The target is a bacterial YgiT-type zinc finger domain-containing protein, possibly just one domain of it: MDHCAVCGGELEKKRVTYTKEEGGHLVAIGGVPAEVCRTCGEEYFAPEVVDELHRIIEARAWTETLEVPYARLRASAG

The starting design is a 71-residue minibinder: SKSIYELFKEDPEELKKELKDFVKENGLDGLDITKIQDLAKVIKKKAKIRGDPDYKDALAYLPKMHAIITS

The site on the target spans an N-terminal loop (M1, C4, A5, V6), strands (Y18, K20, E42 to Y44), the loop residue F45 and a helix (P47, V50, D51, L53, H54). All structures and binding changes here are computed by a model, not measured. Substitutions are always in the binder, and each trial is compared with the incumbent, the best design so far.

Q: Trial 1 combines Q37Y and Y61S. Binder Q37, in helix 3, grazes target A5. Binder Y61, in helix 4, hydrogen-bonds to target Y18 and rests against Y18, F45, V50 and H54. Is the variant predicted to hold the target more tightly?

A: Seemingly not; its modelled grip loosens greatly, and no reliable pose emerges. Losing the aromatic ring is a plausible cause, though Q37Y may contribute.

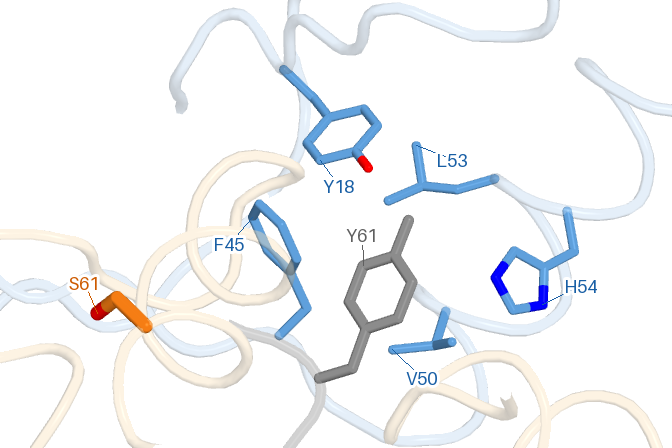
Y61S laid onto the earlier pose, with the old side chain gray, the new one orange, and target Y18, F45, V50 and H54 blue. These views use one predicted model apiece and draw its polar contacts as dashes; the text follows the consensus of the predictions, so the two can differ.

Q: Trial 2 makes D57E in helix 4, where the aspartate hydrogen-bonds to target Y18 and forms a salt bridge with target K20. Is the variant a poorer binder than the incumbent?

A: No, it is predicted to be equivalent, so the incumbent stays. The longer glutamate keeps the bond to target Y18 and trades K20 for V50 and a hydrogen bond to H54, apparently an even exchange.

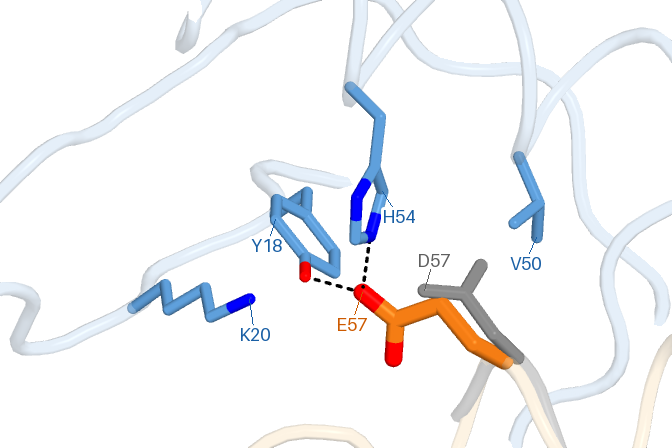
D57E near target Y18, K20, V50 and H54, with the old binder laid onto the new pose.

Q: Trial 3 brings I36V, D54K and Y61K. Binder I36, in helix 3, touches target M1, the binder's loop residue D54 pairs with target K20, and Y61 lies against target Y18, F45, V50 and H54. Would these be a gain or a loss for binding?

A: A large predicted loss, with no dependable placement of the binder. Putting positive charges beside a lysine and on a hydrophobic patch could both hurt, but the effects cannot be separated.

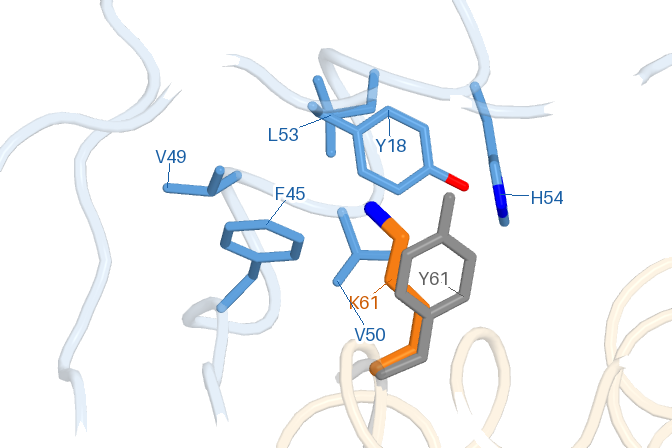
Y61K laid onto the earlier pose, among target Y18, F45, V50 and H54.

Q: Trial 4 pairs K9L with Y61F. Binder K9, in helix 1, forms salt bridges with target E22 and E58, while Y61 hydrogen-bonds to target Y18. Is binding up, down or flat?

A: Up, in the prediction, and both substitutions carry forward. L9 meets target H54, and F61 keeps the ring's packing without the hydrogen bond. Binder Y5 gains a bond to target H54, while binder L59 leaves target E42. A less polar ring may suit this patch, though either substitution could be responsible.

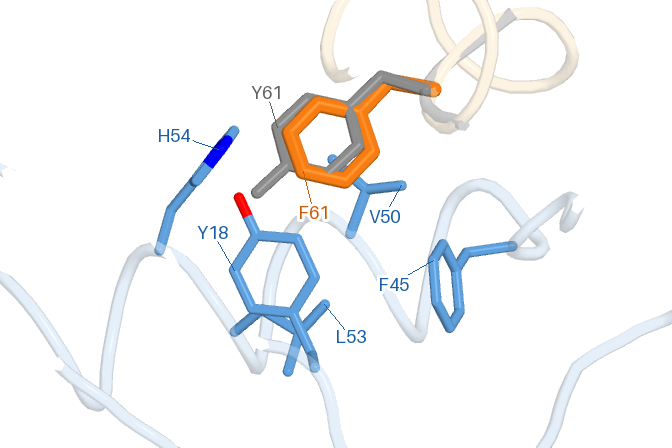
Y61F among target Y18, F45, V50, L53 and H54.

Q: Trial 5 makes A60R, P63E and I68V in helix 4. A60 touches target F45 and bonds with it backbone to backbone, P63 lies against target Y44, F45 and P47, and I68 has no lasting target contact. Is the interaction likely to be reinforced?

A: Yes, the model predicts so, and all three are kept. R60 retains the backbone bond, reaches target Y18 and forms a salt bridge with target E43. E63 touches target M1 and P47 but approaches the like-charged E35, and V68 stays off the interface. Binder K44 meets target V6, while binder Y5 and F8 lose some packing. Arginine's reach may help, but it is not tested alone.

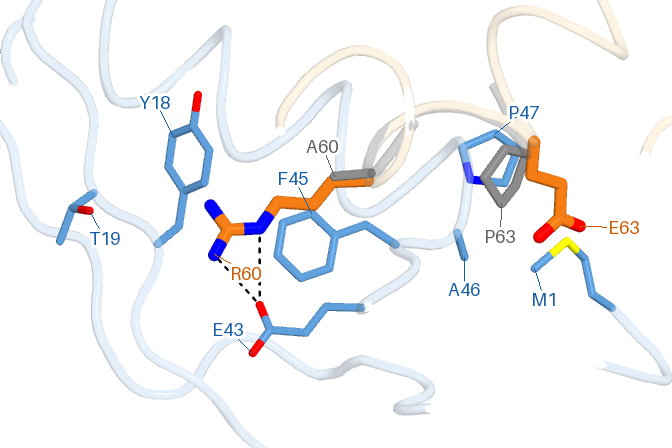
P63E and A60R with target M1, Y18, E43, F45 and P47.

Q: Trial 6 makes K64E. This helix 4 lysine lies along target P47 and V50 and forms a salt bridge with target D51. If we swap in the variant, does the binder hold on any differently?

A: Yes, it is predicted to lose much of its hold, and no trustworthy pose remains. The charge reversal probably turns attraction to target D51 into repulsion.

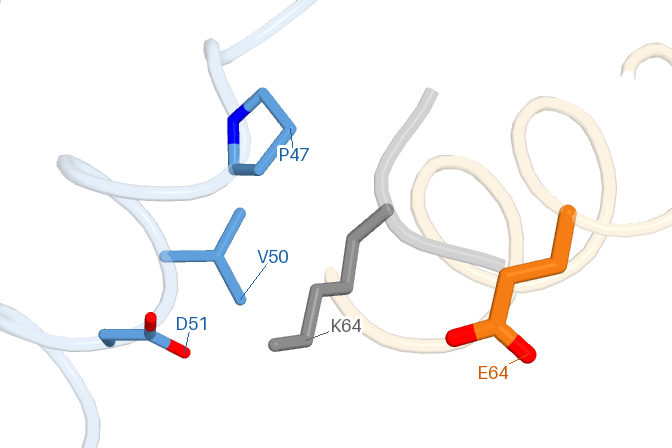
K64E laid onto the earlier pose, beside target P47, V50 and D51.

Q: Trial 7 combines Q37Y and L62I. Q37 rests on target A5, and L62, in helix 4, brushes target A5 and Y44. Does the variant hold on more tightly?

A: Seemingly not; its predicted grip is far looser, and its position uncertain. A bulky tyrosine might crowd the target's loop, or a beta-branched isoleucine might disturb the binder's helix.

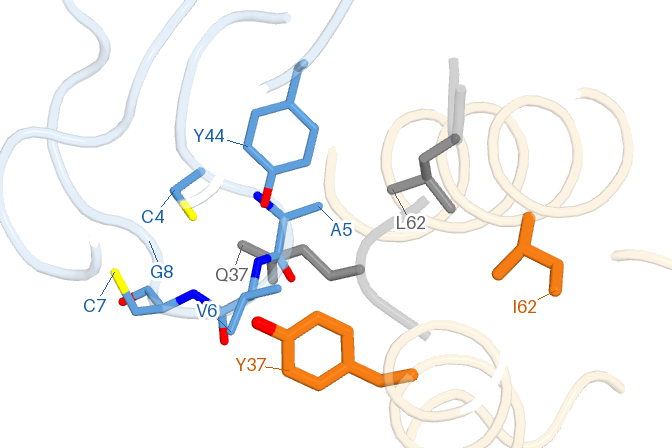
Q37Y and L62I laid onto the earlier pose, near target C4, A5, V6 and Y44.

Q: Trial 8 makes K46F at a helix 3 position with no persistent target contact. Is the variant a poorer binder than the incumbent?

A: No, it is predicted to be better, and it becomes the incumbent. F46 also stays clear of the target, and binder R60 loses its salt bridge to target E43. The contacts do not explain the gain.

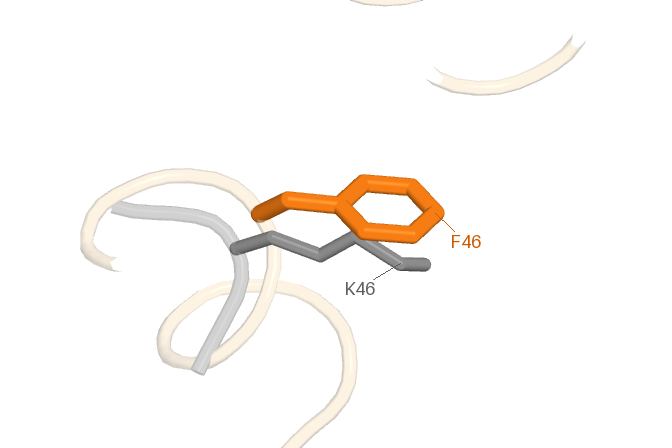
K46F, with no target residue close enough to draw.

Q: Trial 9 makes L62A, shortening a leucine that only skims target A5 and Y44. Would this be a gain or a loss?

A: A large predicted loss, with no reliable pose. Such light contacts hardly account for it, so leucine may instead support the binder's own fold.

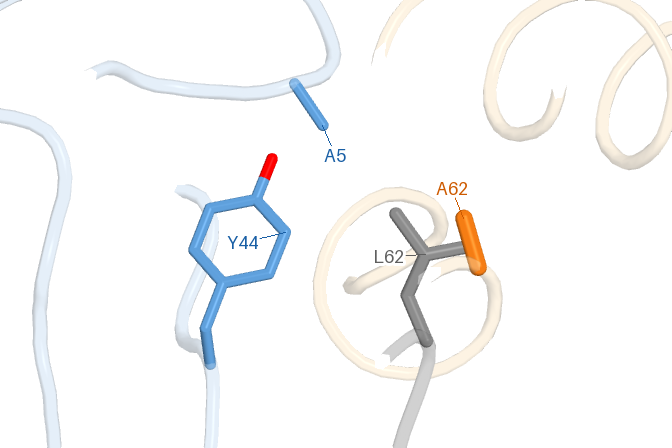
L62A laid onto the earlier pose, near target A5 and Y44.

Q: Trial 10 makes K44R in helix 3, where the lysine leans on target V6. Is binding up, down or flat?

A: Flat, as modelled, so the lysine stays. R44 also touches target V6, and binder Q37 gains a hydrogen bond to the backbone of target C4. Either long, positive side chain seems to serve.

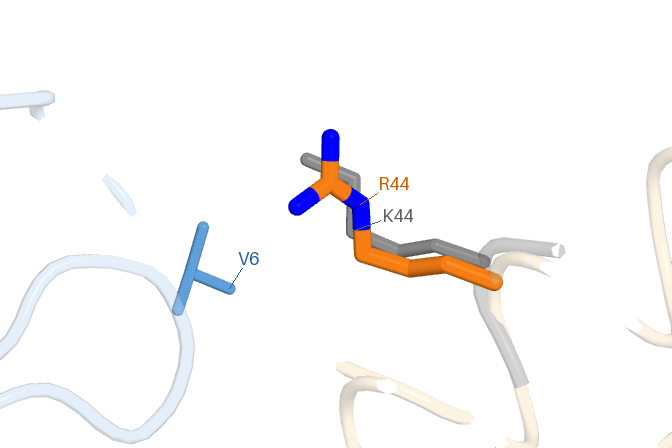
K44R beside target V6.

Q: Trial 11 makes D57Q, replacing the aspartate that bonds to target Y18 and pairs with target K20. Is the interaction likely to be reinforced?

A: No, it is expected to stay about as it is, and the incumbent stands. Q57 keeps the Y18 bond and touches K20 without a salt bridge. Together with D57E, this suggests that the bridge is dispensable.

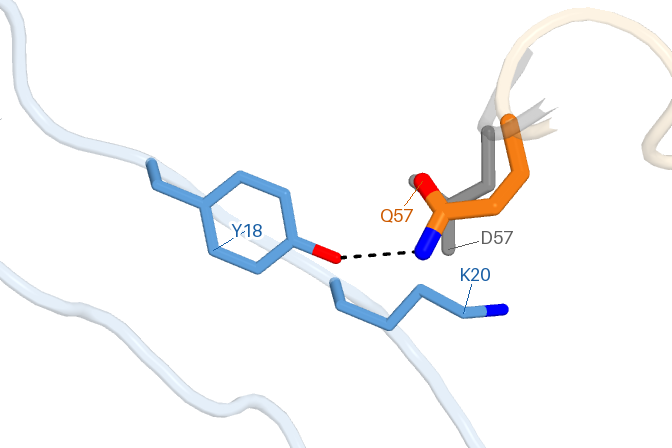
D57Q beside target Y18 and K20.

Q: Trial 12 makes K64W, at the lysine spanning target P47, V50 and D51. With this swap, does the binder hold on any differently?

A: Yes, its predicted hold is far weaker. W64 still covers P47 and V50 but cannot form the D51 salt bridge. Other contacts shift, with binder I36 leaving target M1 and binder R60 losing a bond to the backbone of target T19. Both replacements at position 64 suggest that its positive charge matters.

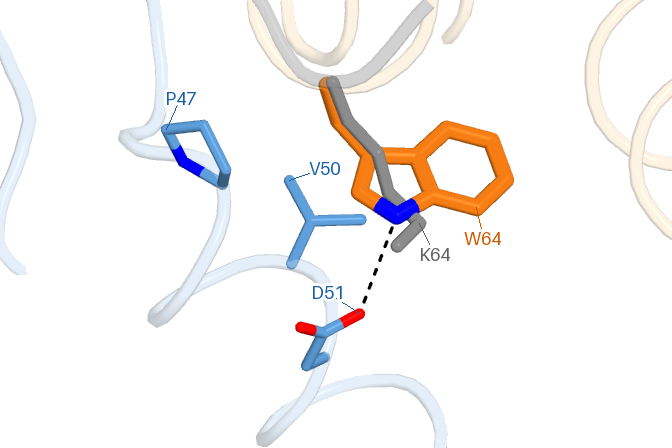
K64W beside target P47, V50 and D51.

Q: Trial 13 combines Y5H, A40I and D57Y. Y5, in helix 1, hydrogen-bonds to target H54; A40, in helix 3, touches target A5; and D57 engages target Y18 and K20. Does the variant hold on more tightly?

A: Seemingly not; its computed grip loosens sharply. H5 loses steady contact, I40 still touches A5, and Y57 bonds to Y18 but drops K20. Binder K44 and K56 gain contacts while binder I36 and R60 lose some. The interface seems to shift, and no single substitution can be blamed.

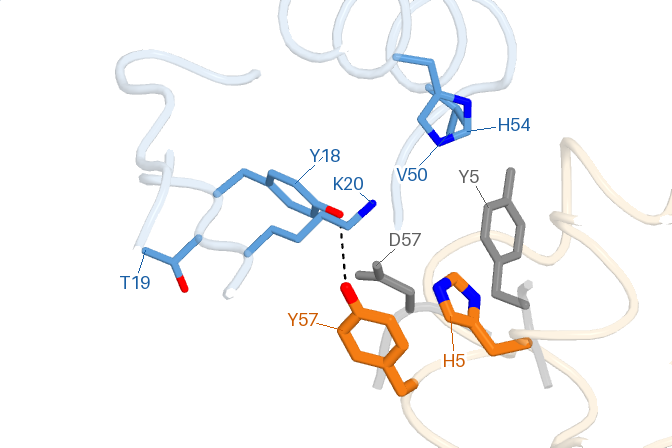
D57Y and Y5H with target Y18, T19, K20, V50 and H54.

Q: Trial 14 makes F61Y, returning a hydroxyl to the ring nestled among target Y18, F45, V50 and L53. Is the variant a poorer binder than the incumbent?

A: Yes, it is predicted to be far poorer. Y61 hydrogen-bonds to target Y18 but no longer packs against it or L53. Binder D57 loses its bond to target Y18, and binder Y5 its bond to target H54. Binder R60 leaves Y18 and regains target E43. In this design, accommodating the hydroxyl seems to cost more than its bond returns.

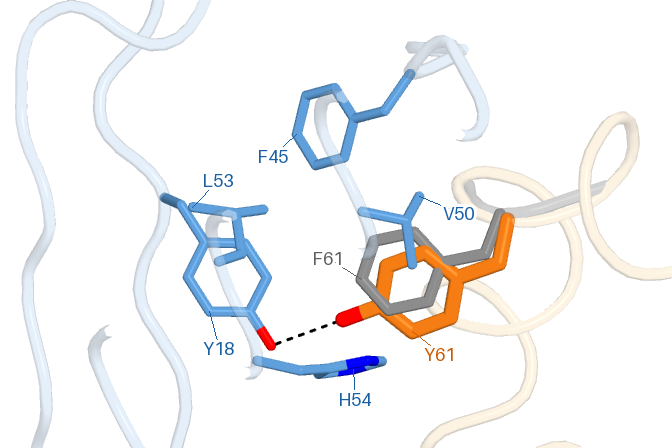
F61Y among target Y18, F45, V50, L53 and H54.

Q: Trial 15 brings D54N, R60P and F61G. D54 pairs with target K20. R60 touches target Y18, E43 and F45 and bonds to the backbones of target T19 and F45, while F61 fills the hydrophobic patch. Would these be a gain or a loss?

A: A large predicted loss, leaving no credible pose. Asparagine lacks the charge, proline lacks a backbone hydrogen-bond donor, and glycine lacks the ring. Any could contribute, and the latter two may also destabilize helix 4.

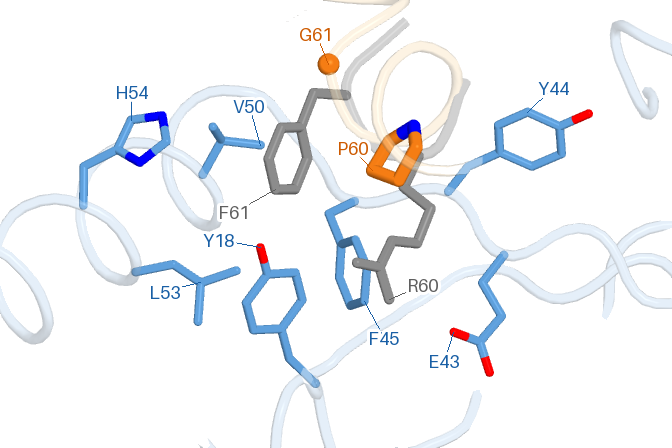
R60P and F61G laid onto the earlier pose, near target Y18, E43, F45, V50 and L53.

Q: Trial 16 makes I49A, at a helix 3 residue without lasting target contact. Is binding up, down or flat?

A: Up, by prediction, and the substitution is kept. A49 does not engage the target either, though binder Q37 gains a hydrogen bond to the backbone of target C4. Helix 3 may settle differently, but the contacts do not establish a cause.

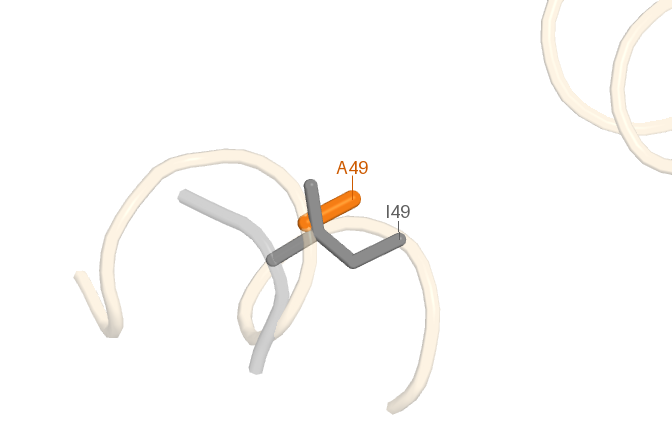
I49A, with no target residue close enough to draw.

The best design comes from trial 16. It carries K9L, K46F, I49A, A60R, Y61F, P63E and I68V, has a confidently modelled interface, and is predicted to bind far better than the start.

Final sequence: SKSIYELFLEDPEELKKELKDFVKENGLDGLDITKIQDLAKVIKKFAKARGDPDYKDALRFLEKMHAVITS

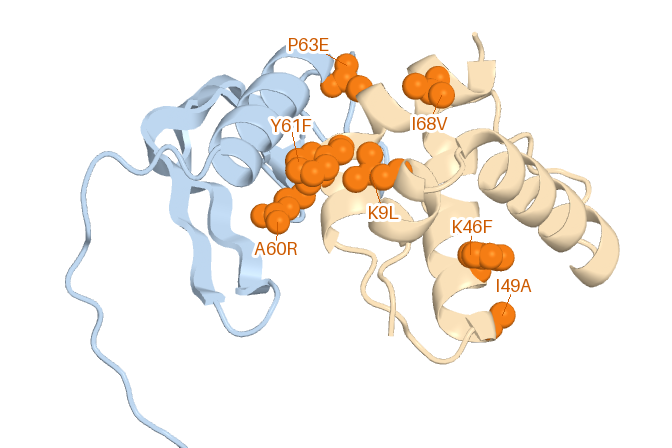
The final complex, with the target pale blue, the binder pale orange and the side chains changed from the start as orange spheres.

The predictions favor an interface carried by binder helix 4. Position 61 does best with phenylalanine against target Y18, F45, V50 and L53, and position 64 with lysine crossing target P47 and V50 to reach D51. Position 60 bonds to the backbone of target F45, with arginine adding reach to target Y18 and T19. Position 57 accepts aspartate, glutamate or glutamine, each hydrogen-bonding to target Y18. At the edges, binder Y5 meets target H54, binder D54 pairs with target K20, and binder I36, Q37 and A40 cover the target's N-terminal loop.

The predictions also favor binder L62, F46 and A49, despite their having little or no target contact. They argue against a hydroxyl on the ring at 61, glutamate or tryptophan at 64, and alanine at 62. Small or charged residues at 61, proline at 60 and tyrosine at 37 also look risky, although these appear only alongside other substitutions.